# Designing a minibinder for a UPF0033 domain-containing protein

The target is a UPF0033 domain-containing protein from Alphaproteobacteria.

Target sequence: MSADRNEHGKAEAVNEIDTRGMICPLPVLRARRALTALRPGNLLQVSCTDPAAASDFPAFCQTAGHILLESKQQDAGADWDWSHATELVFLIRRGELN

Starting binder: PPHGLTEAQIALVLRTIEALGERSREAGNEEAAELVERLRRLFLEGRYEEAKETLREIREKVESEVAKDMVDLIYDRVAPHIAAMRAQ

The predicted pose of the binder on its target:
């Protein structure tokens, strides 16, 4: 790994926001704001625990013109135990703004 | 899509309207809270042109950026792509 750029290549390659613990519509609003600040083609990863996010993000991306590239569900893990929640992770490519 | 809102889009809109109303009441913004209740009714009745006008009024009365973002999210669903509305 070269030291000529930050060591957190994930932050440079994929922008991330953490919306775990938030309930609808906050995860989508946070994602909407983050995507507006990105350039078209940039990537945003969103972590959520609200089960509504599973339907909210496809609906949001479809209307806003973003591309939902990946949607996965995983256990939140033992190290995240505030509701024994399932974690939902979305990977979104920012589309053109209308 | 040739017409209408999907079930998921309707659910997102309704939850957003609820959140906007709650925030308006918590902020003591009685005028916005009344307008949001009207918005909810208009949306459920499918009266989207009146809902759009009500959304504009709400946006003028709310102060926080989060509340304005909620209004804009709802507006995108009720006044969106004219093609979807015209297909009806």
């Amino acid at each position: 790994m070269s030291a000529d750029r930050n060591e957190h290549g994930k932050a440079e390659a994929v922008n991330e926001i953490d919306t775990r613990g938030m309930i609808c519509p906050l995860p989508v609003l946070r994602a909407r704001r983050a995507l507006t600040a990105l350039r078209p083609g940039n990537l945003l990863q969103v972590s959520c625990t609200d089960p509504a996010a599973a339907s909210d993000f496809p609906a949001f991306c479809q209307t806003a013109g973003h591309i939902l590239l990946e949607s996965k569900q995983q256990d939140a893990g033992a190290d995240w135990d505030w509701s024994h929640a399932t974690e939902l992770v979305f990977l979104i490519r920012r589309g053109e703004l209308n | 899509p040739p017409h209408g809102l999907t079930e998921a889009q309707i659910a997102l809109v309704l939850r957003t309207i609820e959140a906007l109303g709650e925030r308006s009441r918590e902020a003591g913004n009685e005028e916005a809270a009344e307008l949001v209740e009207r918005l909810r009714r208009l949306f459920l009745e499918g009266r989207y042109e009146e809902a759009k006008e009500t959304l504009r009024e709400i946006r003028e009365k709310v102060e926080s950026e989060v509340a304005k973002d909620m209004v804009d999210l709802i507006y995108d669903r009720v006044a969106p792509h004219i093609a979807a509305m015209r297909a009806q």

All structures and binding outcomes here are computed, not measured.

## Candidate 1

Problem: The binder's Val66, on helix 4, grazes the target's Leu26 and Leu29. What does lysine in its place do?

Solution: Predicted affinity decreases sharply, and no reliable complex emerges. A long, charged side chain probably fits poorly beside two leucines. The starting binder remains the current lead.

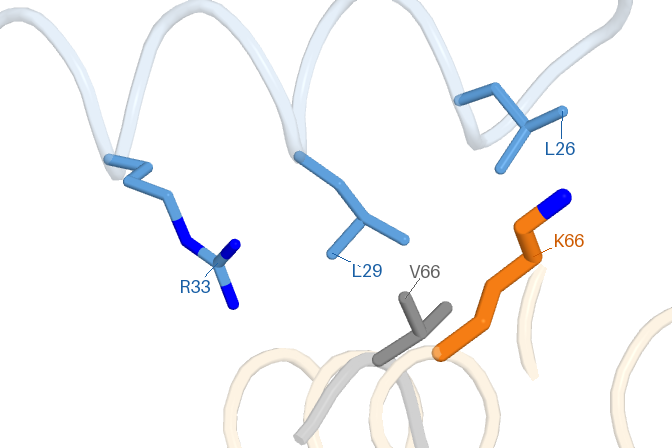
Lysine in place of Val66 near target Leu26, Leu29 and Arg33, with the old side chain gray, the new orange and target residues blue. Here and below, any dashes link polar atoms that lie close in one sampled model; some don't hold up in repeat predictions, and the text doesn't count them.

## Candidate 2

Problem: Serine goes in place of Pro1, in a loop, and alanine in place of Glu31, on helix 2. Neither original residue steadily touches the target. Does it matter?

Solution: The pair brings a predicted gain, and both substitutions enter the current lead. Neither new residue makes a steady target contact, so the contacts do not explain the gain or show which substitution matters.

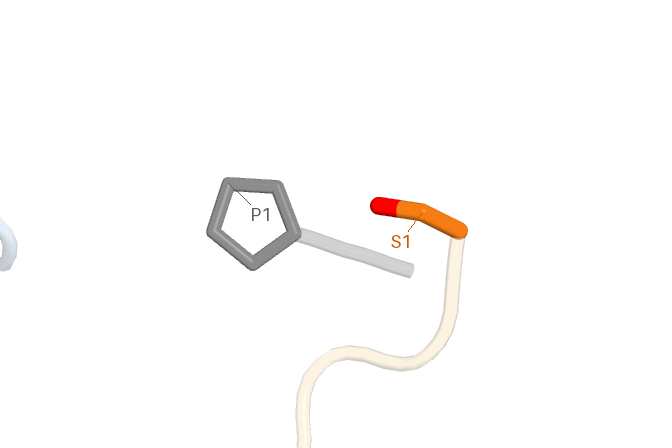
Serine in place of Pro1, with the old binder overlaid on the new pose and no target residue near enough to draw.

## Candidate 3

Problem: On helix 4, Val66 brushes target Leu26 and Leu29, and Asp72 brushes target Arg32. What follows from phenylalanine in place of Val66 and glutamine in place of Asp72?

Solution: A large predicted loss follows. Gln72 rests against target Arg32, but Phe66 finds no lasting contact. The ring may be too bulky for this spot, though glutamine could share the blame.

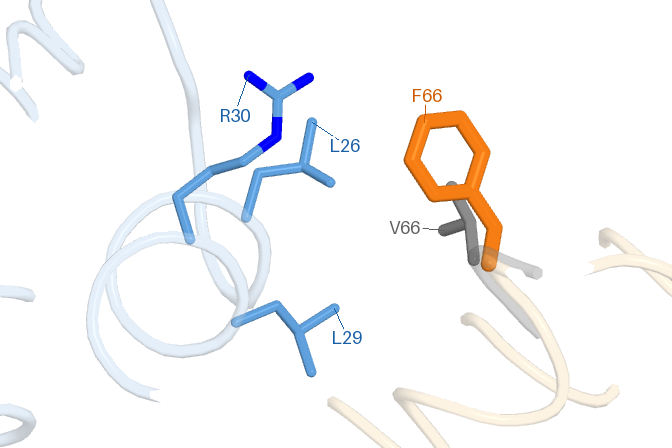
Phenylalanine in place of Val66, with target Leu26, Leu29 and Arg30.

## Candidate 4

Problem: Glu34, on helix 2, has no steady target partner, while Asp76, on helix 4, forms a salt bridge with target Arg32. How do arginine in place of Glu34 and alanine in place of Asp76 fare?

Solution: Predicted affinity is lower. Arg34 stays off the interface, and Ala76 only skims target Thr63. The missing salt bridge is a plausible cause, but neither substitution is tested alone.

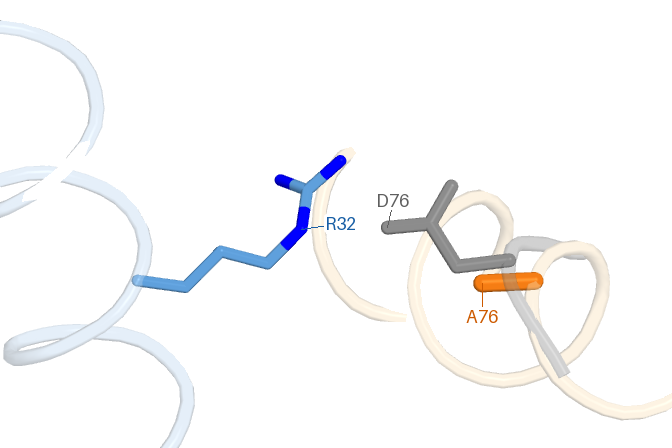
Alanine in place of Asp76, with target Arg32.

## Candidate 5

Problem: Ala8, on helix 1, lightly touches target Ser55 and Ala59, and Asp76 pairs with target Arg32. What about isoleucine in place of Ala8 and histidine in place of Asp76?

Solution: This candidate greatly underperforms in silico and has no dependable binding pose. Crowding at position 8, loss of negative charge at 76, or both could be responsible.

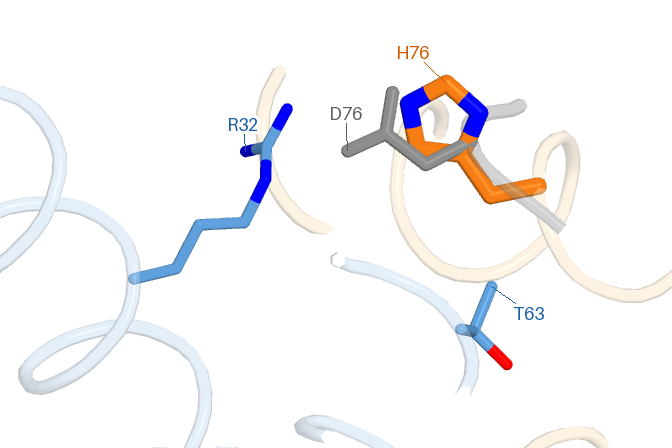
Histidine in place of Asp76, with target Arg32 and Thr63.

## Candidate 6

Problem: Leu12, on helix 1, lies against target Asp56, and Leu73, on helix 4, against target Val28, Leu29 and Phe60. What happens with glutamate in place of Leu12 and isoleucine in place of Leu73?

Solution: Predicted affinity is far lower, and the binder's placement becomes uncertain. Glutamate may repel target Asp56, while isoleucine, which branches nearer the backbone, may fit the hydrophobic patch less well.

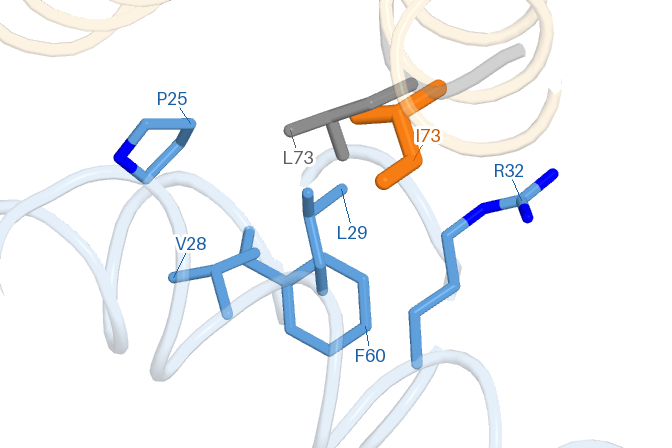
Isoleucine in place of Leu73, overlaid on the earlier pose, with target Pro25, Val28, Leu29, Arg32 and Phe60.

## Candidate 7

Problem: Glu22, on helix 1, makes no lasting contact with the target. What is the effect of arginine in its place?

Solution: Predicted affinity is essentially unchanged, so the current lead keeps glutamate. Arg22 also lacks a target partner, which probably explains why reversing the charge matters so little.

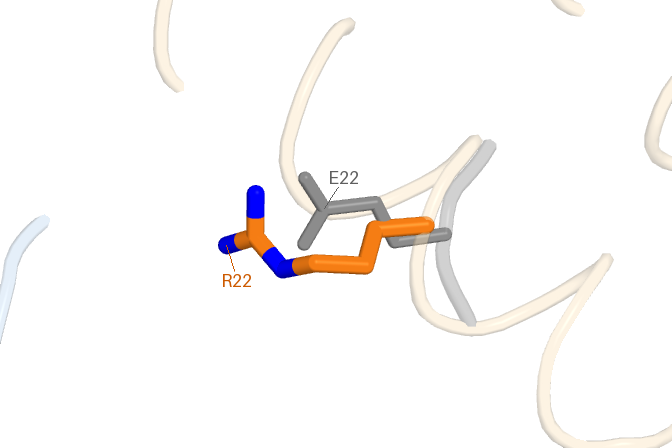
Arginine in place of Glu22, with no target residue near enough to draw.

## Candidate 8

Problem: Arg15, on helix 1, touches target Cys24 and forms a salt bridge with target Asp56. Asp69, on helix 4, touches target Leu29 and bridges to target Arg33. How do valine in place of Arg15 and glutamate in place of Asp69 perform?

Solution: The predicted loss is large, with no convincing complex. Valine cannot form a salt bridge, and glutamate may carry its charge too far out. Their effects cannot be separated.

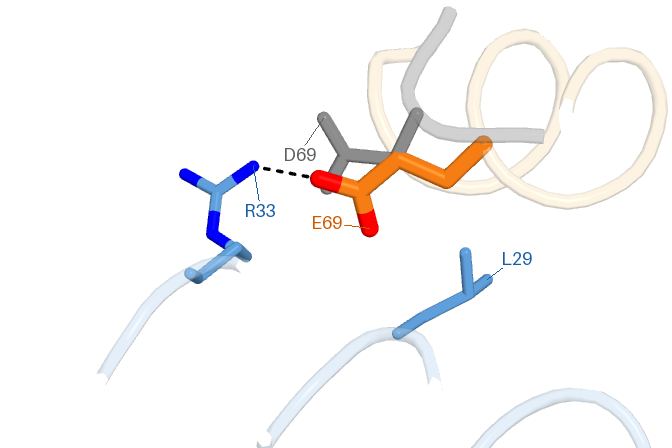
Glutamate in place of Asp69, with target Leu29 and Arg33.

## Candidate 9

Problem: Pro80, on helix 4, has no steady contact with the target. What does lysine in its place do?

Solution: Predicted affinity increases, and Lys80 joins the current lead. It lies against target Thr63 and hydrogen bonds to that residue's backbone, while binder Gln9 loses its own bond to Thr63. The longer reach probably helps, and removing proline may also steady the helix.

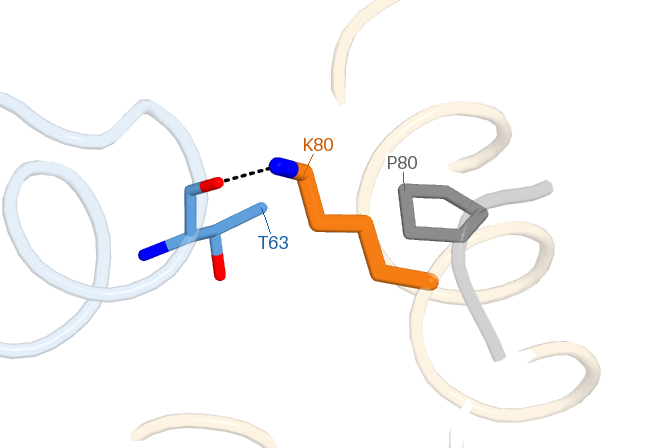
Lysine in place of Pro80, with target Thr63.

## Candidate 10

Problem: Val66 skims target Leu26 and Leu29, and Asp76 bridges to target Arg32. What comes of lysine in place of Val66 together with glutamate in place of Asp76?

Solution: Predicted affinity decreases steeply, leaving no trustworthy pose. Lys66 alone did the same to the starting binder, so it is the likelier cause.

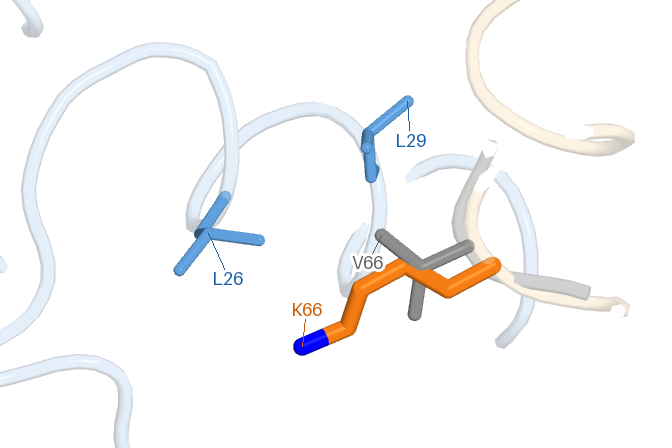
Lysine in place of Val66, overlaid on the earlier pose, with target Leu26 and Leu29.

## Candidate 11

Problem: Ala8 now rests against target Ser55, and Met70, on helix 4, against target Pro25 and Leu29. How does the binder fare with threonine in place of Ala8 and tryptophan in place of Met70?

Solution: It underperforms the current lead in silico by a wide margin and cannot be placed reliably. Both substitutions add bulk where the proteins already meet, so either might crowd the interface.

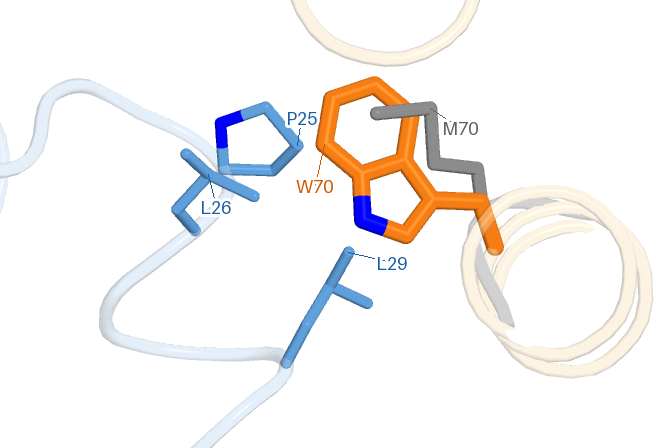
Tryptophan in place of Met70, overlaid on the earlier pose, with target Pro25, Leu26 and Leu29.

## Candidate 12

Problem: Asp76 pairs with target Arg32, while its neighbor Arg77 touches and hydrogen bonds to target Thr63. What results from glutamate in place of Asp76 and proline in place of Arg77?

Solution: Predicted affinity holds about level, and neither substitution is kept. Glu76 preserves the salt bridge, Pro77 still touches target Thr63, and binder Gln9 regains its bond to Thr63. These contacts may compensate for losing arginine, although proline usually strains a helix.

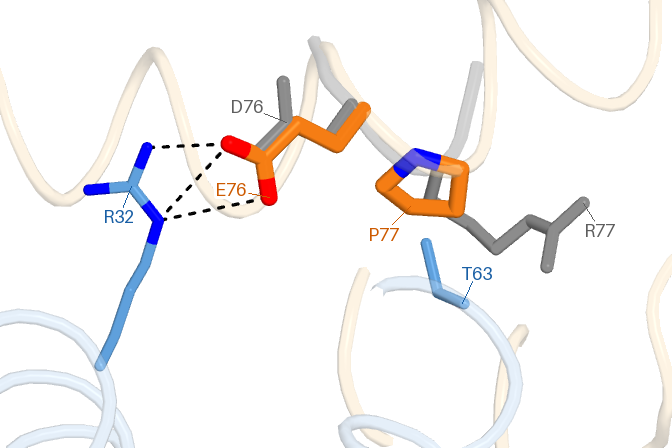
Glutamate in place of Asp76 and proline in place of Arg77, with target Arg32 and Thr63.

## Candidate 13

Problem: Glu65, on helix 4, just reaches target Arg33, and Leu73 nestles against target Val28, Leu29 and Phe60. What do tryptophan in place of Glu65 and methionine in place of Leu73 bring?

Solution: They bring a predicted loss. Trp65 only grazes target Arg33, and Met73 trades target Phe60 for Arg32. Binder Asp76 loses its salt bridge, and binder Asp69 its contact with target Leu29. Methionine may disturb this cluster, though its role is not isolated.

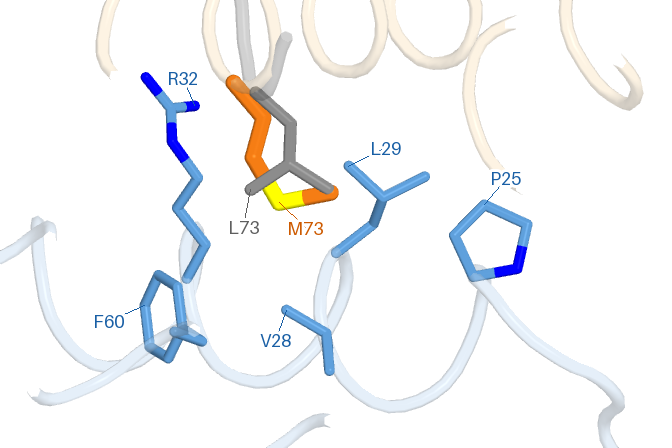
Methionine in place of Leu73, with target Pro25, Val28, Leu29, Arg32 and Phe60.

## Candidate 14

Problem: Asp72 makes only glancing contact with target Arg32. How does phenylalanine in its place compare?

Solution: There is little predicted change, and aspartate stays. Phe72 lies against target Arg32, and new salt bridges join binder Glu65 to target Arg33 and binder Asp69 to Arg32. However, binder Asp76 loses its bridge and Lys80 its packing against target Thr63, so the changes may cancel.

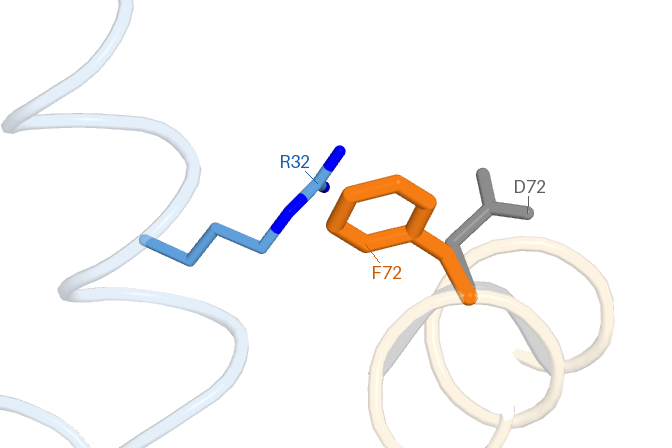
Phenylalanine in place of Asp72, with target Arg32.

## Candidate 15

Problem: Ala8 sits against target Ser55, and Glu65 brushes target Arg33. What happens with valine in place of Ala8 and phenylalanine in place of Glu65?

Solution: Predicted affinity is much lower, with no clear bound arrangement. Valine may be too large, or the acid near target Arg33 may be missed; the pair leaves this open.

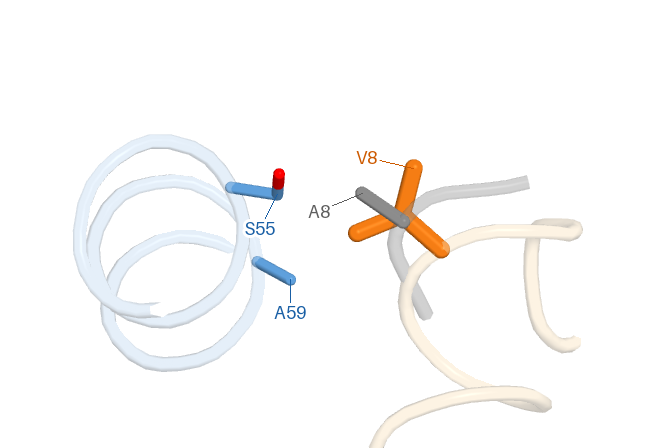
Valine in place of Ala8, with target Ser55 and Ala59.

## Candidate 16

Problem: Arg77 leans on target Thr63 and hydrogen bonds to it. What does histidine in its place do?

Solution: Predicted affinity stays about the same, and the current lead retains arginine. His77 makes both kinds of contact, while binder Gln9 bonds to target Thr63 and binder Glu65 bridges to target Arg33. A full positive charge seems unnecessary here.

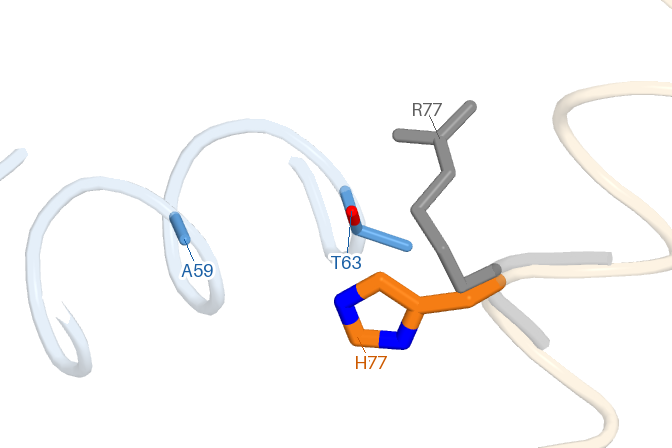
Histidine in place of Arg77, with target Ala59 and Thr63.

## Candidate 17

Problem: Met70 lies across target Pro25 and Leu29. How does tryptophan in place of Met70 fare on its own?

Solution: A large predicted loss results, with no reliable pose. The broad, rigid ring probably cannot fit where flexible methionine does. This substitution alone could account for candidate 11.

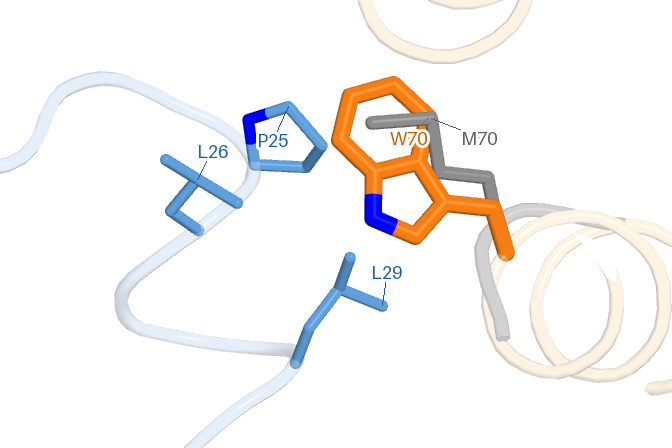
Tryptophan in place of Met70, overlaid on the earlier pose, with target Pro25, Leu26 and Leu29.

## Candidate 18

Problem: Asp72 sits just within reach of target Arg32. What follows from arginine in its place?

Solution: Predicted affinity decreases greatly. Arg72 puts a positive charge beside target Arg32. Binder Leu12 and Leu73 lose target Phe60, and Arg77 its hydrogen bond, although Gln9 gains a bond to target Thr63 and Glu65 a bridge to target Arg33. Since bulky phenylalanine is tolerated here, repulsion is a likelier cause than size.

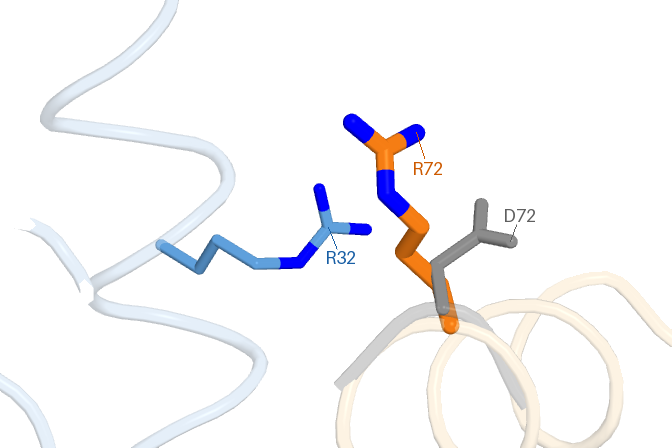
Arginine in place of Asp72, with target Arg32.

## Candidate 19

Problem: Arg77 meets target Thr63 through packing and a hydrogen bond. How does tyrosine in its place perform?

Solution: It underperforms in silico. Tyr77 still touches target Thr63 but bonds to the backbone of target Ala59. Binder Gln9 regains its bond to Thr63, while binder Leu12 loses target Phe60. As proline and histidine are tolerated, the larger ring may be shifting the neighboring packing.

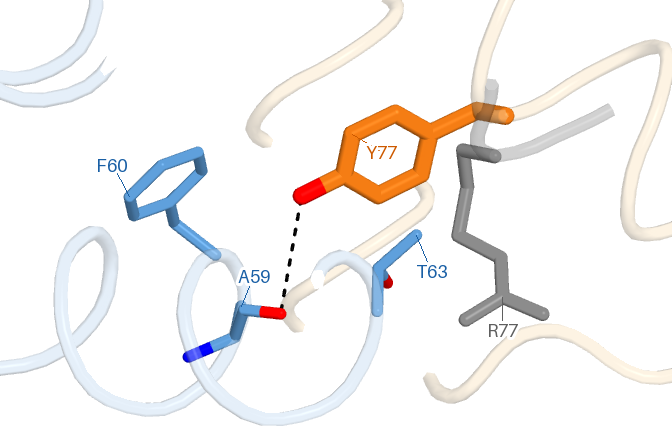
Tyrosine in place of Arg77, with target Ala59, Phe60 and Thr63.

## The final design and what the predictions favor

The best design is candidate 9, with serine in place of Pro1, alanine in place of Glu31 and lysine in place of Pro80. Its predicted affinity is far higher than the starting binder's, and its interface is modelled with confidence.

Final binder: SPHGLTEAQIALVLRTIEALGERSREAGNEAAAELVERLRRLFLEGRYEEAKETLREIREKVESEVAKDMVDLIYDRVAKHIAAMRAQ

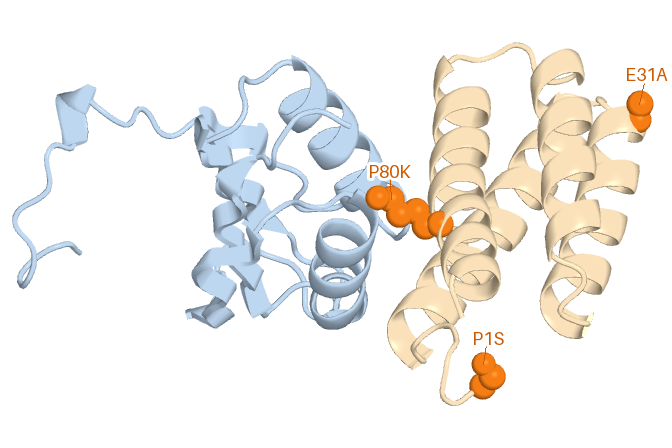
The whole final complex, with the target pale blue, the binder pale orange and side chains that differ from the start as orange spheres.

The predictions favor a closely fitted hydrophobic center on binder helices 1 and 4. Met70 and Leu73 together cover target Pro25, Val28, Leu29 and Phe60, helped by Leu12 at Phe60 and by Thr16 and Ala19 at Pro25. Modest side chains appear to suit the binder's Val66 and Ala8 sites, though position 8 is never changed alone.

Around that center, they favor complementary charges: acids at binder positions 69 and 76 facing target Arg33 and Arg32, and arginine at 15 facing target Asp56. At the edge, binder Gln9 bonds to target Gln62, and lysine at 80 reaches the backbone of target Thr63. Position 77 also meets Thr63, with arginine and histidine serving about equally.

The clearest things to avoid in the binder, each a predicted loss on its own, are lysine at 66, tryptophan at 70, arginine at 72 and, less severely, tyrosine at 77.